Mutating a nanobody against a nuclear transport factor 2 family protein

Our target is a nuclear transport factor 2 family protein from Alphaproteobacteria: MDYEEKHKLARAFLSVLANPDEATAGAVTSPDMVWSFPGSSRISGEAHGLEQIMKRARTIAEFGVKVEIQHATFDLAGRVSMILHNTAFRNGRNLDERVSAVFTLRGDKIVRLDTYLSDVAMAETFFS

Our starting nanobody, numbered sequentially along its chain, is: QVQLQESGGGSVQAGGSLTLSCAASGYILILFYMGWFRQAPGKENEGVAAIQPFLDSTTYADSVKGRFTISRDNAKDTVYLRMNSLKPEDTAIYYCASTNSVRFNWDEFKYWGQGTQVTVSS

Predicted complex (target, then binder):
Amino acid sequence: MDYEEKHKLARAFLSVLANPDEATAGAVTSPDMVWSFPGSSRISGEAHGLEQIMKRARTIAEFGVKVEIQHATFDLAGRVSMILHNTAFRNGRNLDERVSAVFTLRGDKIVRLDTYLSDVAMAETFFS
Amino acid sequence: QVQLQESGGGSVQAGGSLTLSCAASGYILILFYMGWFRQAPGKENEGVAAIQPFLDSTTYADSVKGRFTISRDNAKDTVYLRMNSLKPEDTAIYYCASTNSVRFNWDEFKYWGQGTQVTVSS
């Protein structure tokens, strides 16, 4: 899978966070996909499979998170890392963070997403 | 950082054709939605055409569907708007624009060129 195809899969998944669409998520994720998110907030921990992934994605969208891609980086295997700038305002609180979203791909499907945040504590407060 | 420069505007008779070009620099072109907007005299700015990151999938305003084609050449870092069957109501300043948002929304374009005038005479 070349860099363009890796970008395509990662971006398709990220668009679900802005506008949840189960058909899109199902098309790009494997049945055994795991999404790891740090901290102890409502959206933290491991989400396994489409149902749990969509529950998390819907929560992120309901909190009004705007997702912007700033960079993409790659390994020589099945990974792409997307550097994001995420912002939101809800209940008098601001989210303003940089996110490293590391996608592991197998064939034309996402099998794992590992998420790293610039400020885990701030995100825990925002998503509490 | 993202810099956009339009070219190819000018005057043409109704029924004619023009192709606008937008040279992009500063970011990898395939990571952004790229689009064309226009502002006619006395009217609000409106989205005309947009092209999806990575894919050549496109969106058009109803008023230009079937007449205008957006495309890109990633090797040249250039986006094009081919305008056929031009009408006097297509007269406007045309702007190239982009956004690094992960979803398409006409209201979220944030990088803009200076504009190029297109005039269609009857």

Every structure and binding effect here is predicted, and nothing has been measured.

We begin with L31R, P53E and N100R, one mutation per CDR, and the modelled interface deteriorates. The originals touch the target's H7, R11, E68 and I69, whereas the mutant has no reliable pose, so we cannot single out a cause. We keep the starting design as the parent sequence.

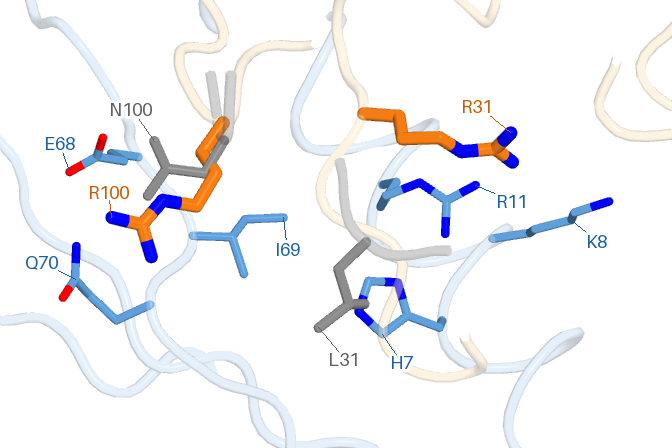
N100R and L31R near target H7, R11, E68 and I69, with old side chains gray, new ones orange and target residues blue. Throughout, dashed lines are the polar contacts of just the one model drawn; the text follows the consensus of the predictions, so the two can differ.

With F32A and Q52E, the modelled interface improves greatly. In CDR1, F32 only grazes the target's helical R11, while A32 rests against it. Position 52 in CDR2 makes no lasting contact either way. The binder's L31 lets go of target H7 as L29 takes it up, and Y27 hydrogen-bonds to the target's A72 backbone. Removing a bulky ring may let CDR1 resettle, though neither mutation is tested alone. Both enter the parent sequence.

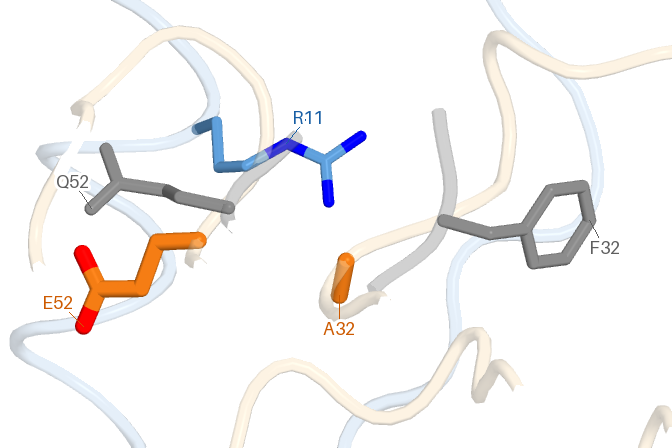
F32A and Q52E, with target R11.

Now take V102I in CDR3: the modelled interface deteriorates sharply. Valine nestles among target L14, V67 and I69 and pairs backbones with V67. Isoleucine does the same and reaches A18 too, but the binder's L29 loses target H7 and F74. The extra carbon may shift the whole nanobody, so valine stays.

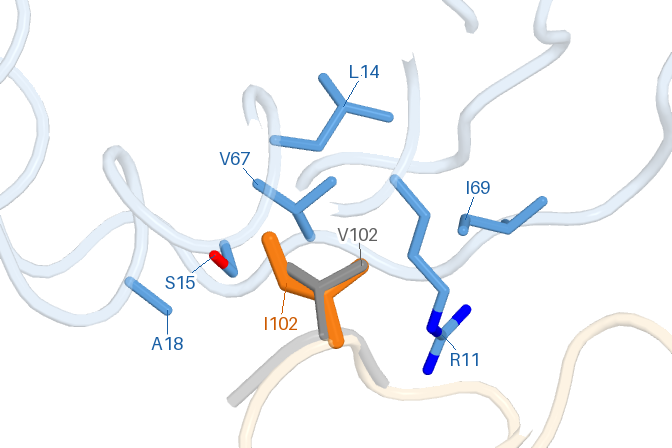
V102I among target L14, A18, V67 and I69.

L55R, in CDR2, also brings a steep deterioration. Leucine brushes target A12, arginine finds no stable partner, and the binder's L29 again loses its hold. A long cation plausibly suits this helix poorly, given the target's nearby K8 and R11. We retain leucine.

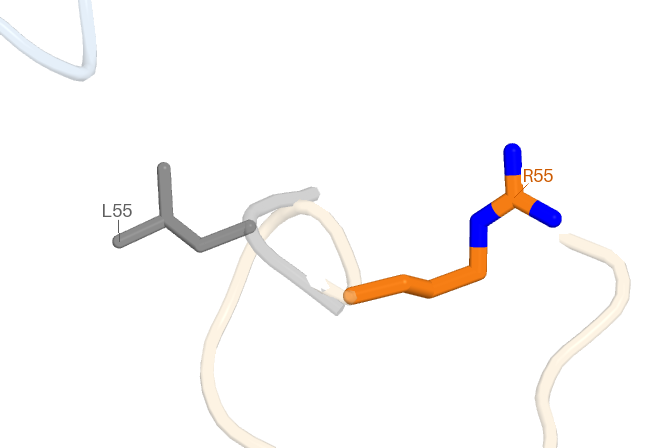
L55R, with the old binder overlaid on the new pose and no target residue close enough to draw.

Combine L29F, I30E and F54T, and the modelled interface deteriorates badly. The binder's L29 lies against target H7 and F74, I30 against the strand from I69 to H71, and F54 against H7 and K8. Their replacements make glancing contact at most. The binder's L31 gains contacts, apparently too little to compensate, and we drop the mutant.

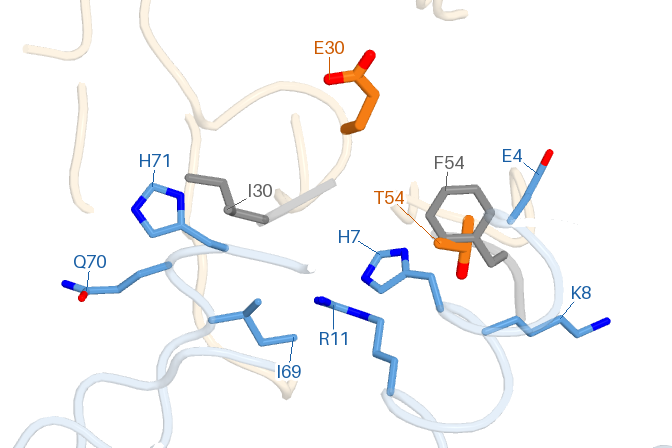
F54T and I30E near target H7, K8 and I69 to H71.

The mutant with I30S, S101L and E108A shows a large deterioration. It gives up I30's hold on the target strand and alters two CDR3 residues that skim target K66. No dependable pose emerges to explain the result, and the parent sequence stands.

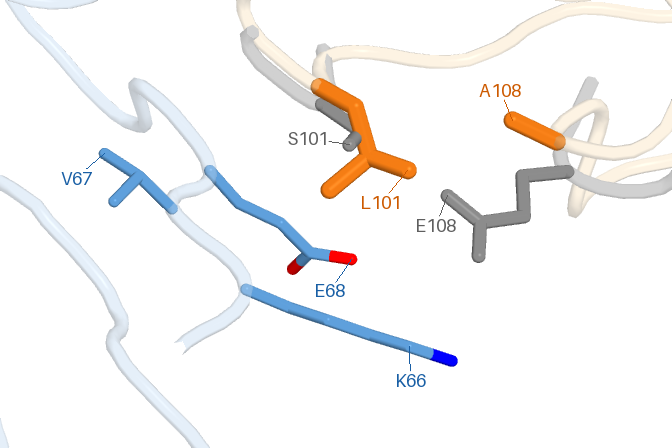
S101L and E108A beside target K66, V67 and E68.

Next come P53Y, F54S and S101T, and the modelled interface improves. Tyrosine lies against target R11, which proline hardly reaches. Position 54 moves from target H7 and K8 to R11 and A12, with serine hydrogen-bonding to S15, while threonine at 101 settles against target K66. The binder's E52 now bonds to S15 too, and its D56 forms a salt bridge with K8. CDR2 seems better matched to the polar helix face, and we carry all three forward.

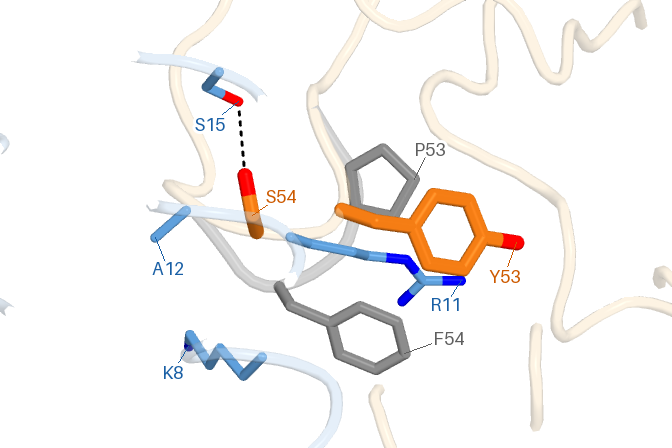
F54S and P53Y at target K8, R11, A12 and S15, with the old binder overlaid on the new pose.

Under I30T, N100T and K110A, the modelled interface deteriorates markedly. T30 keeps the contacts with target I69 and Q70. T100 still pairs backbones with I69, but its side chain bonds to target E68 instead. Alanine at 110 forfeits the salt bridge to E68, and the binder's Y27, S54 and D56 lose polar contacts. The missing charge is a suspect, though not isolated, and we discard the set.

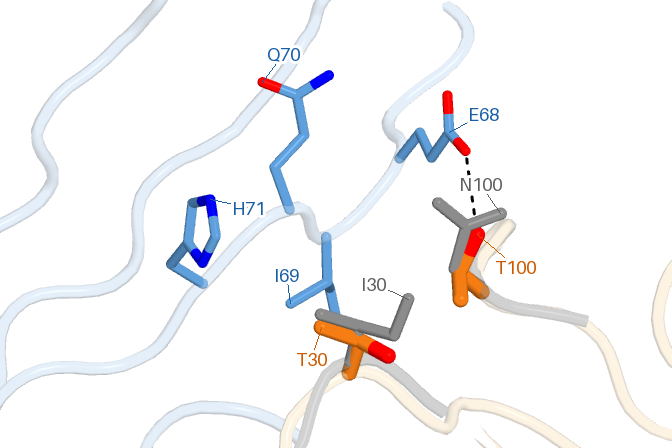
I30T and N100T along target E68 to H71.

With L29P alone in CDR1, the modelled interface deteriorates. Proline preserves the backbone hydrogen bonds to target H7 and R11, but not leucine's packing against H7. That suggests the side chain itself matters, and leucine remains.

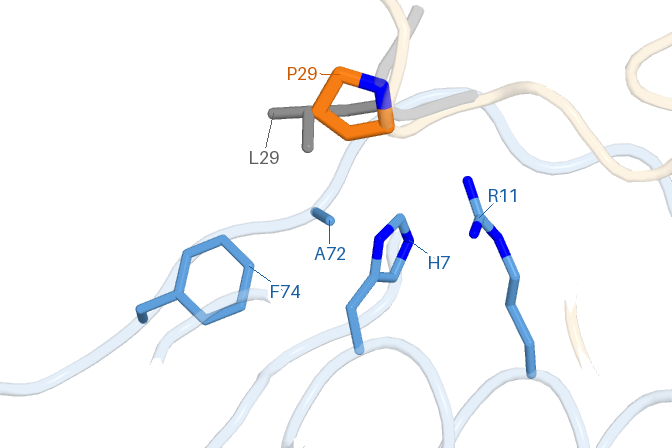
L29P near target H7, R11, A72 and F74.

R103N, in CDR3, improves the modelled interface. Arginine simply leans on target A18. Asparagine keeps that contact, adds K66, and hydrogen-bonds to the target backbone at V65 and V67. A neutral amide can satisfy an exposed strand edge without putting positive charge beside a lysine, which probably outweighs the loss of the binder's D56 salt bridge. N103 joins the parent sequence.

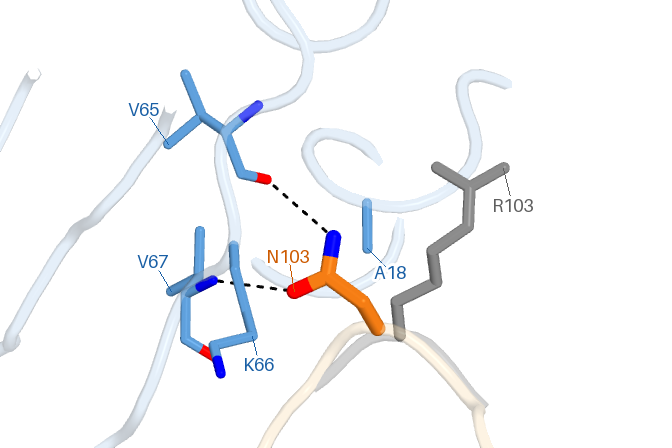
R103N with target A18, V65, K66 and V67.

I28V leaves the modelled interface essentially unchanged. This CDR1 isoleucine scarcely reaches target R11, and valine has no persistent contact, so the position looks peripheral. We keep the parent sequence.

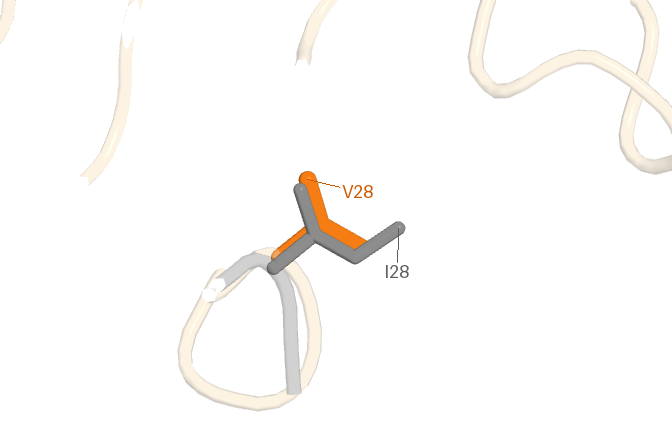
I28V, with no target residue close enough to draw.

When we introduce Y27W, Y53R and E108Q, the modelled interface deteriorates. Tryptophan still touches target H71 but lacks tyrosine's hydrogen bond. Arginine at 53 puts a like charge beside target R11, and glutamine at 108 gives up a salt bridge to target K66, although it also removes a negative charge near E68. Any of these could contribute, and none is kept.

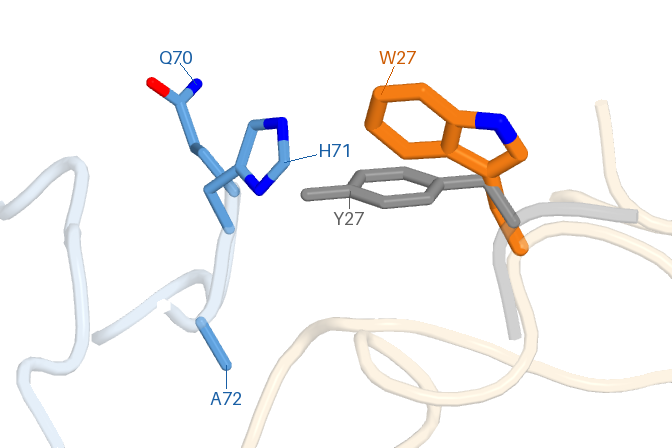
Y27W beside target Q70, H71 and A72.

N100T by itself makes no appreciable difference to the modelled interface. Threonine trades asparagine's side-chain bond to the target's I69 backbone for one to E68, while the backbone pairing survives. This hints that the earlier deterioration owed more to I30T or K110A, though the parent sequence has since changed. N100 stays.

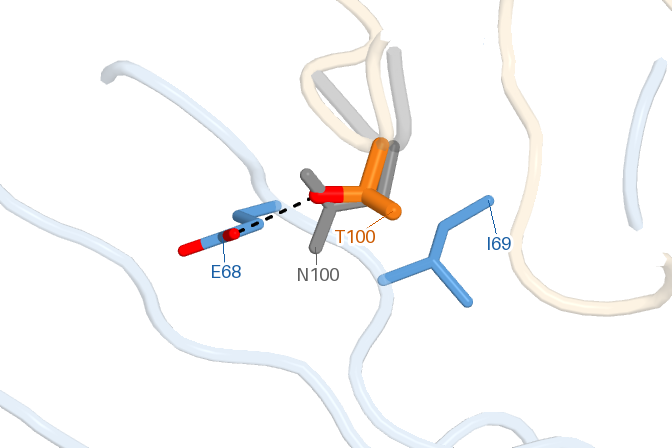
N100T with target E68 and I69.

Pairing Y27T with N103Y makes the modelled interface deteriorate severely. Threonine no longer reaches target H71, and tyrosine at 103 merely skims A18, without the bonds to the target's V65 and V67. Both ends of the strand contact loosen together, so we cannot apportion the loss. The mutant is set aside.

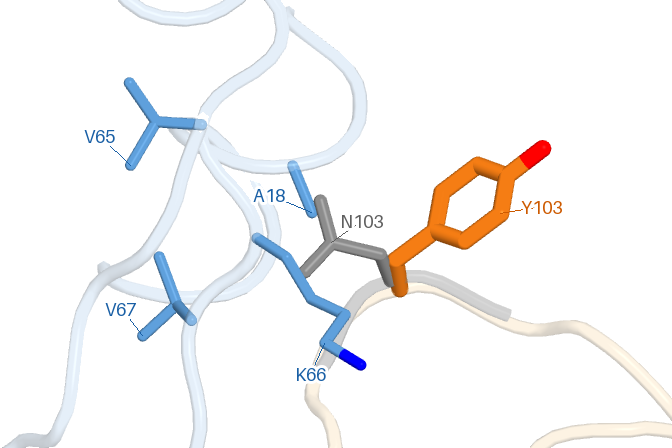
N103Y near target A18, V65, K66 and V67.

With I30N and N103Q, the modelled interface holds about level. N30 still lies against target I69 and Q70, and glutamine reproduces asparagine's bonds to V65 and V67, supporting the idea that the amide is what counts. Elsewhere, gains and losses appear to balance, and the parent sequence remains.

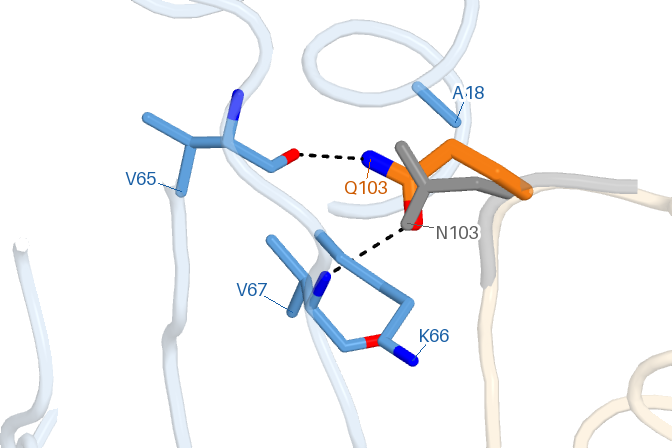
N103Q with target A18, V65, K66 and V67.

Y27H, I30F and N100L produce a large deterioration. Histidine loses touch with target H71, phenylalanine shifts from Q70 toward H71 and A72, and leucine keeps the backbone pairing with I69 but cannot offer a side-chain hydrogen bond. Lost polar contacts and added bulk are both plausible causes, and we keep none of these mutations.

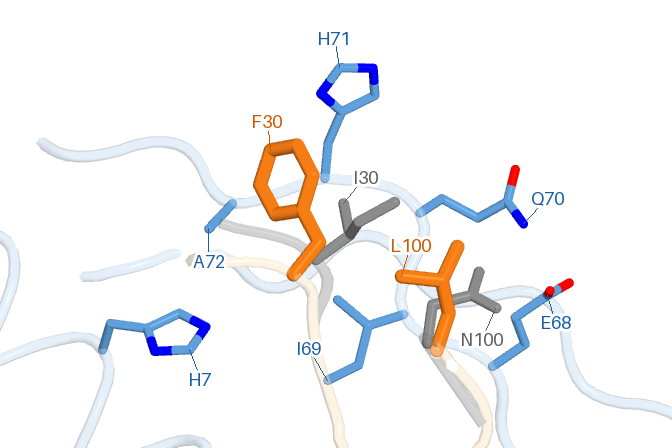
I30F and N100L along target E68 to A72.

The best design therefore carries F32A, Q52E, P53Y, F54S, S101T and R103N. Its modelled interface is confidently placed and greatly improved over the start: QVQLQESGGGSVQAGGSLTLSCAASGYILILAYMGWFRQAPGKENEGVAAIEYSLDSTTYADSVKGRFTISRDNAKDTVYLRMNSLKPEDTAIYYCASTNTVNFNWDEFKYWGQGTQVTVSS

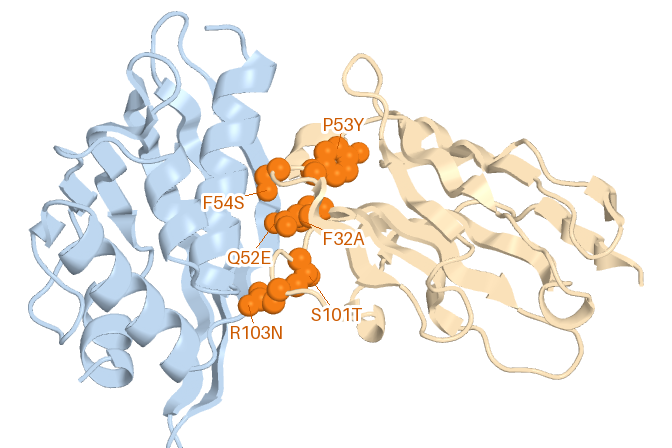
The final complex, with the target pale blue, the binder pale orange and side chains that differ from the start as orange spheres.

So what does this target want? The predictions favor a CDR3 that pairs backbones with target V67 and I69, using a small hydrogen-bonding residue at binder position 100, valine at 102 and an amide at 103. Around it, they favor T101 and E108 against target K66, and K110 opposite target E68.

In CDR1, they favor Y27 on target H71, L29 on H7 and F74, a medium-sized residue at 30 and alanine at 32. In CDR2, they favor E52 and S54 bonding to target S15, Y53 on R11 and L55 on A12. Only the preferences at 29, 55, 102 and 103 rest on single mutations that change the outcome, so treat the others as more tentative. The predictions argue against extra bulk at 102, proline at 29, arginine facing the helix at 53 or 55, and giving up hydrogen bonds and salt bridges along the target's strand.